Interviewer: The target is a DUF2695 domain-containing protein from Xanthomonadaceae, with this sequence: MTQDTNAQGRKALRSTKESEQRASSDEAALPLPKEMLWALFDHLNDALADGCDHSLRLTTQFLASHGVAPESVIPWLGAHGGFCDCEVLFNVEERWGKP

The starting minibinder is: QRPFSVAEIARMFREFLRREAARGRLRSAREVKQDFFNELVRVQRGLSRSERREALRRMTRVAAMMDEEIEEAARQ

Here is the predicted structure of the unmutated complex.
């Protein structure tokens, strides 16, 4: 069996440039105000003191309590790797956290 | 009690990977990170609010730094 290592190298270089352009476009397409997204991260950093049940329970409760329909945000969170409350911190906050 | 340093968390994560591999519990990289998050939160339960925030920032950084190691371990 053979592997094509040359294609992997070229893909990595293009991916870096596309990621920078995609990040700028993604900011404009946020499903909620970025200040509220930051408040969600602050909330989860505190609320996960007892661990994560590997669902979006805490995120859903936060959004609903702030008048945001969770269904409008959940697909965006998943697109950025946030499929449970701890992943929102690991994957979504890393890219979208407060500077 | 104080939050573990980045280096201490990385060492703990490697030990965790070895232990879970020995038990046949490694699944996907995603699930491994979820399980380690809960282990670390449990062992740091006595922290103040600001210390917990710092611990989570350090955990997030370690997970990002070790992404390749975690993926490799999950493949077996």
């Amino acid at each position: 069996m053979t592997q094509d290592t040359n294609a992997q190298g070229r893909k990595a270089l293009r991916s870096t440039k596309e990621s920078e352009q995609r990040a700028s476009s993604d900011e404009a397409a946020l499903p909620l105000p970025k200040e509220m997204l930051w408040a969600l991260f602050d909330h989860l950093n505190d609320a996960l003191a007892d661990g994560c049940d590997h669902s979006l329970r805490l995120t859903t409760q936060f959004l609903a309590s702030h008048g945001v329909a969770p269904e409008s945000v959940i697909p965006w969170l998943g697109a950025h790797g946030g499929f449970c409350d701890c992943e929102v911190l690991f994957n979504v906050e890393e890219r979208w956290g407060k500077p | 009690q104080r939050p573990f340093s980045v280096a201490e968390i990385a060492r703990m994560f490697r030990e965790f990977l070895r232990r879970e591999a020995a038990r046949g519990r490694l699944r996907s990289a995603r699930e491994v990170k979820q399980d380690f998050f809960n282990e670390l939160v449990r062992v740091q339960r006595g922290l103040s609010r600001s210390e917990r925030r710092e611990a989570l920032r350090r955990m997030t950084r370690v997970a990002a730094m070790m992404d390749e190691e975690i993926e490799e371990a999950a493949r077996q």

All structures and binding effects here are model predictions, and experiments might show something different.

How does the binder fare with Lys33→Arg + Ala63→Val?

Designer: It scores below the starting design. Position 33, in the binder's second helix, only grazes target Phe90 with either side chain. Ala63, in the third helix, rests against that same ring, whereas valine finds no lasting contact. Since the mutations come together, neither takes the blame alone.

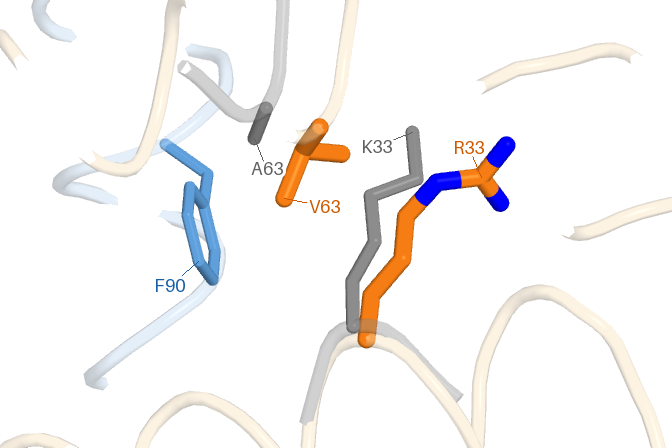
Lys33→Arg + Ala63→Val beside target Phe90, with old side chains gray, new ones orange and target residues blue. Dashes in these pictures mark polar contacts in a single prediction; the text goes by what most predictions agree on, which may be fewer bonds.

Interviewer: What about Lys33→Arg + Gln34→His + Leu56→Val?

Designer: That is predicted to destabilize the complex greatly. Binder Gln34 lies against target His54, Cys84, Cys86 and Glu87; histidine trades Glu87 for Cys52. Shortening binder residue 56 moves its contact from target Asn45 to Leu89, while Arg33 stays peripheral. Binder Asn38 also loses its hydrogen bond to target His54.

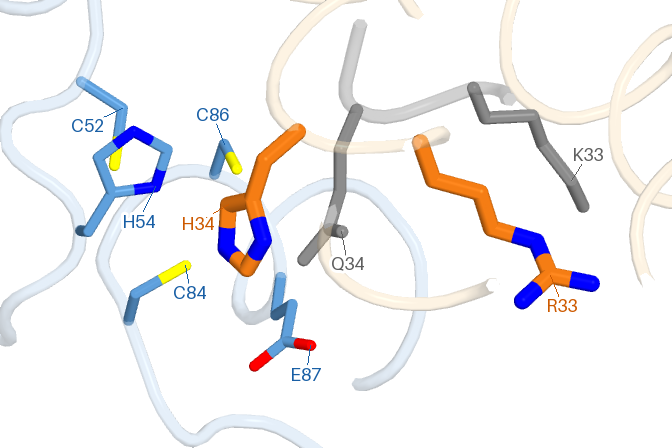
Gln34→His + Lys33→Arg with target Cys52, His54, Cys84, Cys86 and Glu87.

Interviewer: And Asn38→His + Thr60→Ile + Ala63→Tyr?

Designer: It scores far below the start, and no reliable binding arrangement emerges. Originally, binder Asn38 hydrogen-bonds to target His54 and the backbone of Cys52, while binder Thr60 and Ala63 meet target Phe90. All three replacements are bulkier, so crowding is a plausible cause.

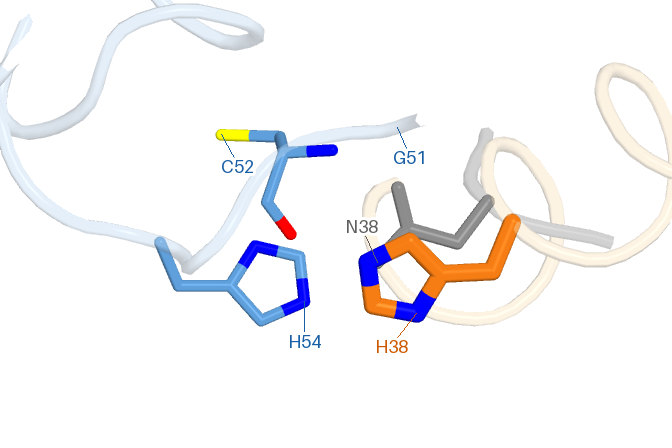
Asn38→His, overlaid on the earlier design's pose, with target Gly51, Cys52 and His54.

Interviewer: What happens with Gln34→His + Phe37→Ile + Thr60→Phe?

Designer: A large destabilization is predicted, with the binder's placement uncertain. In the starting design, Phe37 spans target Leu48, Cys52, Cys86 and Phe90. A branched isoleucine may cover that nonpolar patch less well than a flat ring, though the other mutations could matter too.

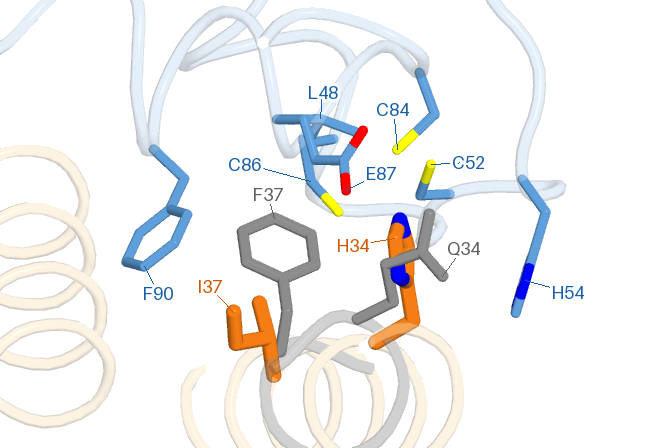
Gln34→His + Phe37→Ile with target residues including Leu48, His54, Cys86 and Phe90.

Interviewer: How does Phe37→Thr + Asn38→Val + Leu56→Asn do?

Designer: It scores below the start, and the binder shifts. Its Thr37 keeps target Cys86 and Phe90 but no longer reaches Leu48 or Cys52. Binder Val38 touches both, yet its side chain cannot hydrogen-bond, and Asn56 moves to target Phe90. New hydrogen bonds form elsewhere, but binder Arg49 loses its salt bridge to target Asp46.

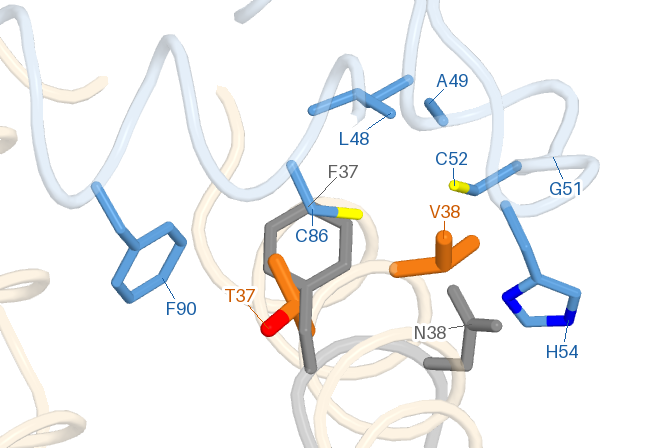
Asn38→Val + Phe37→Thr with target residues including Leu48, Cys52, Cys86 and Phe90.

Interviewer: This round brings Arg52→His + Ala64→Asn. What is the result?

Designer: The pair is predicted to destabilize the complex. Binder Arg52, in the third helix, forms a salt bridge with target Asp46. Histidine, shorter and mostly neutral, instead hydrogen-bonds to the backbone of target Asn45, which may be a poor exchange. Binder Asn64 only skims the target.

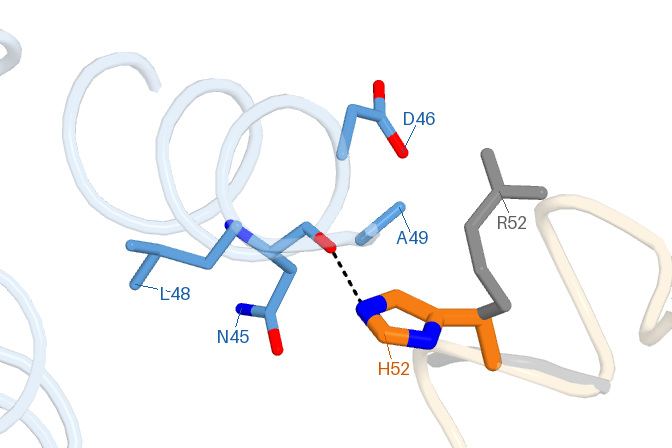
Arg52→His with target Asn45, Asp46, Leu48 and Ala49.

Interviewer: And Gln34→His + Ala64→Ile?

Designer: That scores far below the start, which remains the best design so far. Binder Ile64 settles against target Glu94, which alanine hardly reaches. His34 again swaps target Glu87 for Cys52, and the hydrogen bond from binder Asn38 to target His54 disappears. These modest changes don't readily explain so large a drop.

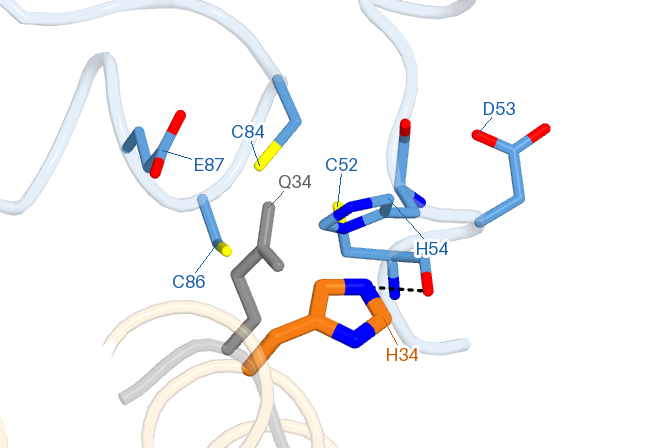
Gln34→His with target Cys52, Asp53, His54, Cys84, Cys86 and Glu87.

Interviewer: What comes of Phe37→Tyr + Asn38→Glu + Ala64→Leu?

Designer: They are predicted to destabilize the complex severely, leaving no trustworthy structure. Tyrosine adds a hydroxyl to a binder ring facing nonpolar groups. Glutamate removes Asn38's hydrogen-bond donor and brings negative charge toward an acidic target surface. Either might hurt, and the binder's Leu64 cannot be judged separately.

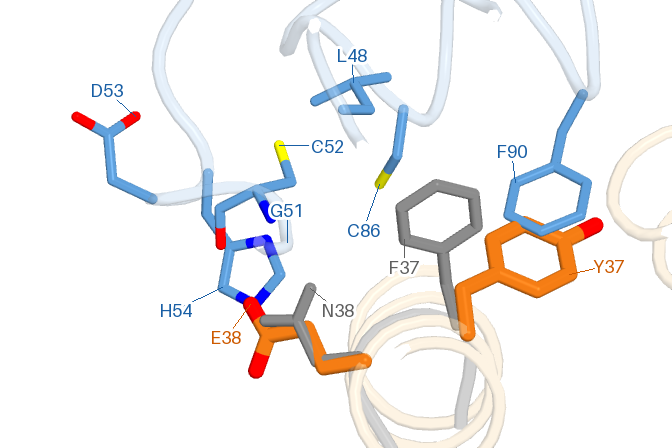
Phe37→Tyr + Asn38→Glu, overlaid on the earlier design's pose, near target Leu48, Cys52, Asp53, His54 and Phe90.

Interviewer: What about Gln34→His + Ala55→Thr + Leu56→Val?

Designer: This scores above the start and becomes the best design so far, so all three mutations carry forward. Binder His34 sits against target Cys52 and His54, Val56 touches target Leu48 as well as Asn45, and Thr55 has no persistent contact. Binder Arg49 gains a salt bridge to target Asp50 and a hydrogen bond to the backbone of Asp46.

Interviewer: Two of those mutations also appear in the second round. What differs?

Designer: That variant has Arg33 and lacks Thr55. Both lose the hydrogen bond between binder Asn38 and target His54, so that loss cannot decide the outcome alone. This combination may seat the helices more favorably, but no mutation is isolated.

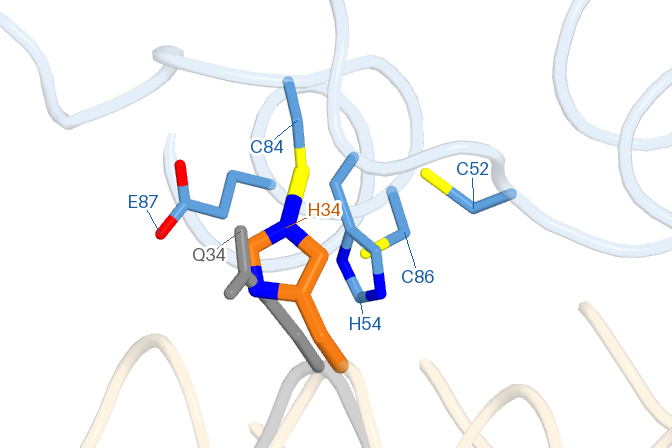
Gln34→His with target Cys52, His54, Cys84, Cys86 and Glu87.

Interviewer: On that new background, what does Phe37→Thr + Arg53→Tyr do?

Designer: It scores far below the best design so far, with no dependable placement. Threonine is probably too small to replace the ring of binder Phe37, which now also covers target Gly51. Binder Arg53 pairs with target Asp46, a salt bridge that neutral tyrosine cannot make.

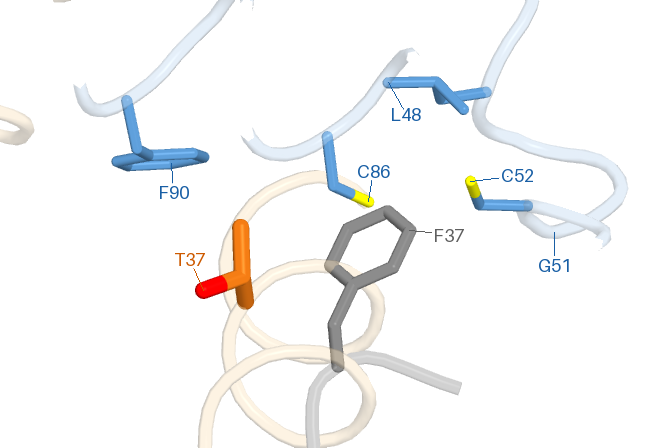
Phe37→Thr with target Leu48, Gly51, Cys52, Cys86 and Phe90.

Interviewer: And Phe37→Glu + Thr60→Leu + Ala64→Tyr?

Designer: Strong destabilization is predicted, and the new contacts can't be read reliably. Glutamate would put a charge against the target's nonpolar patch, which is usually costly because it must shed water. The binder's other mutations add bulk near target Leu89, Phe90 and Glu94, and may contribute.

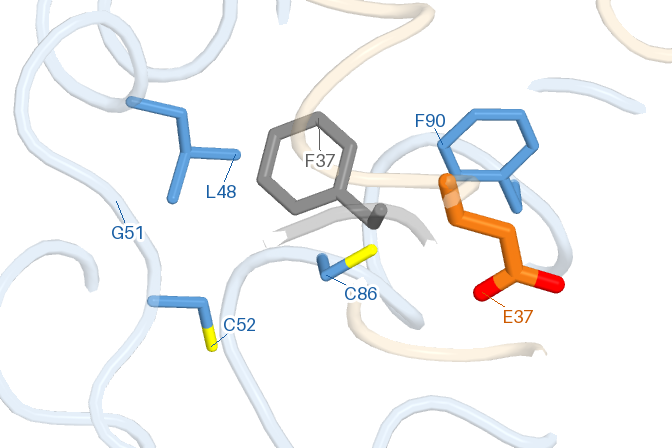
Phe37→Glu with target Leu48, Gly51, Cys52, Cys86 and Phe90.

Interviewer: How about Phe37→Val + Arg49→His + Arg53→Leu?

Designer: This also scores far below the best design so far, without a clear binding arrangement. Valine keeps binder position 37 nonpolar but lacks the ring's reach. The two arginines supply salt bridges to target Asp46, and Arg49 to target Asp50 too, so packing and charge pairing probably suffer together.

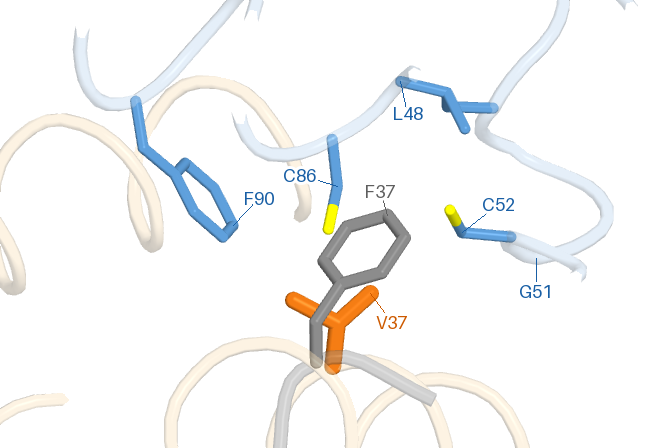
Phe37→Val, overlaid on the earlier design's pose, with target Leu48, Gly51, Cys52, Cys86 and Phe90.

Interviewer: What follows from Arg30→Asp + Asn38→Met + Arg57→Glu?

Designer: The set is predicted to destabilize the complex sharply, and the binder's position is unresolved. Its Arg30 forms a salt bridge with target Glu87, which aspartate would likely repel. Methionine can't reproduce Asn38's hydrogen bond to the target's Cys52 backbone, and binder Glu57 reverses another positive charge, beside target Asn45.

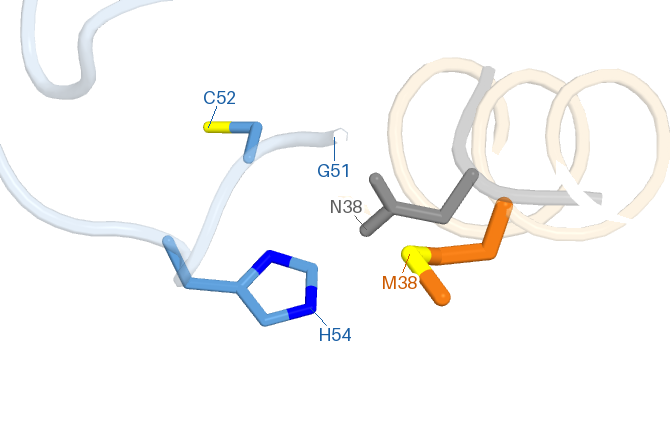
Asn38→Met, overlaid on the earlier design's pose, with target Gly51, Cys52 and His54.

Interviewer: And Val41→Glu + Ala74→Val?

Designer: They score far below the best design so far, yielding no convincing complex. Binder Val41, in the second helix, leans on target Asp50, so glutamate would bring like charges together. That seems the likelier cause, since binder Ala74 has no regular contact with the target.

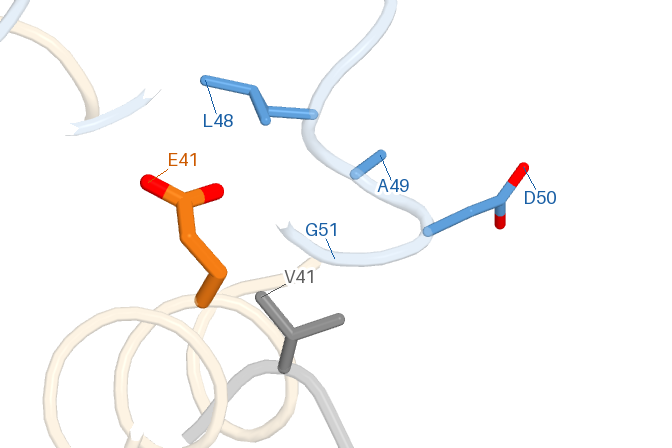
Val41→Glu with target Leu48, Ala49, Asp50 and Gly51.

Interviewer: What does Lys33→Leu + Arg57→Phe give?

Designer: A large predicted destabilization, with the binder displaced. Its Leu33 still meets target Phe90 but lacks lysine's hydrogen bond to target Asn91. Phe57 loses arginine's contacts with target Asn45. Binder Phe37 also slips off target Gly51 and Cys52, suggesting that these flanking polar residues help keep the ring in place.

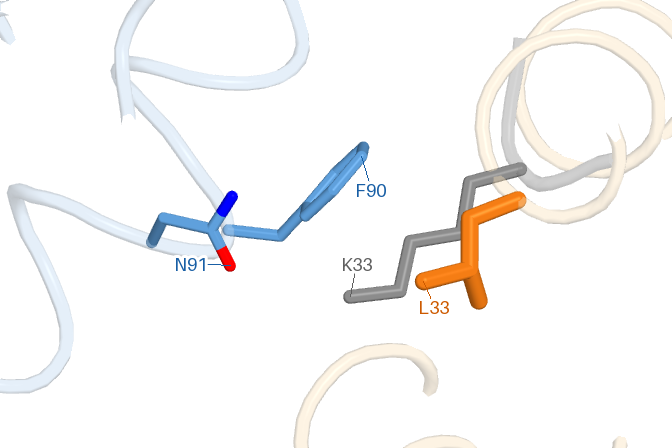
Lys33→Leu with target Phe90 and Asn91.

Interviewer: How does Thr60→Val + Ala63→Val fare?

Designer: It is predicted to stabilize the complex, and both mutations are kept. The partners stay the same: binder residue 60 meets target Leu89 and Phe90, and binder residue 63 meets that Phe90 too. Valine replaces threonine's hydroxyl with a methyl and modestly enlarges alanine, which plausibly suits this greasy surface. Binder His34 also gains a hydrogen bond to target His54, while Val56 leaves target Leu48. Val63 makes no lasting contact in the first round, so its fit seems to depend on context.

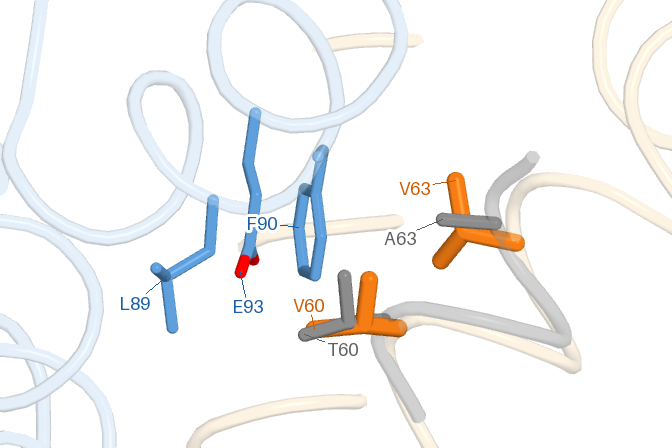
Thr60→Val + Ala63→Val with target Leu89, Phe90 and Glu93.

Interviewer: And Phe4→Leu + Ala64→Arg?

Designer: That scores about level with the best design so far, so neither is kept. Binder residue 4, in a loop, makes no sustained contact either way. Unlike alanine, Arg64 forms a salt bridge with target Glu93, touches Glu94 and hydrogen-bonds to the target backbone at Leu89 and Phe90. Meanwhile, binder His34 loses target Cys86. The cost of ordering and dehydrating a flexible arginine may offset its new contacts.

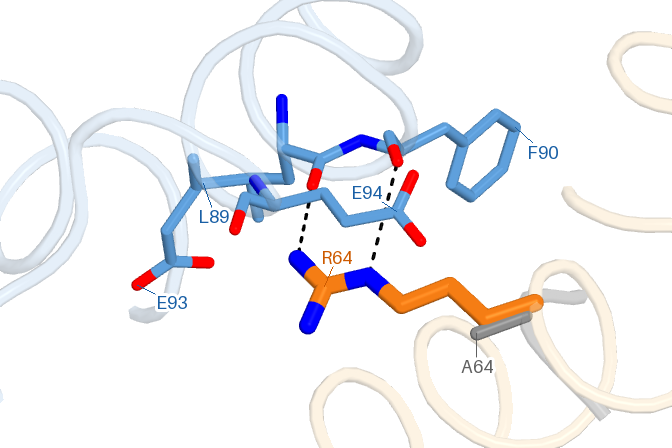
Ala64→Arg with target Leu89, Phe90, Glu93 and Glu94.

Interviewer: Which design comes out best overall?

Designer: The one carrying Gln34→His + Ala55→Thr + Leu56→Val + Thr60→Val + Ala63→Val. It scores far above the start, and its interface is predicted with confidence. Its sequence is: QRPFSVAEIARMFREFLRREAARGRLRSAREVKHDFFNELVRVQRGLSRSERRETVRRMVRVVAMMDEEIEEAARQ

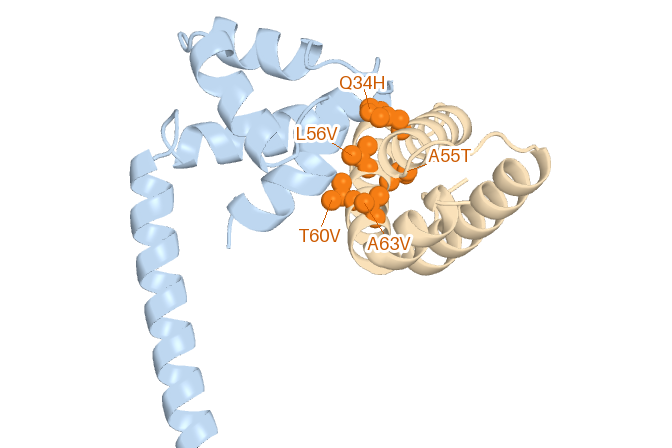
The whole final complex, with the target pale blue, the binder pale orange and side chains that differ from the start as orange spheres.

Interviewer: So what does this target want from a binder?

Designer: The predictions favor a nonpolar center bordered by positive charge. On the binder's second helix, Phe37 covers target Leu48, Gly51, Cys52, Cys86 and Phe90. Beside it, Asn38 hydrogen-bonds to the target's Cys52 backbone, and His34 to target His54. On the third helix, Met59, Val60 and Val63 gather around target Phe90, and compact Val56 meets target Asn45 and Ala49. Around this center, binder Arg30 pairs with target Glu87, Arg49 and Arg53 with target Asp46, and Arg52 with target Asp50.

Every variant that replaces binder Phe37 or Asn38, removes an interface arginine or adds an acidic side chain scores lower, though always alongside other mutations. The predictions therefore favor keeping those residues, avoiding added negative charge, and judging mutations such as Gln34→His and Leu56→Val in combination, since the same ones appear in both higher- and lower-scoring designs.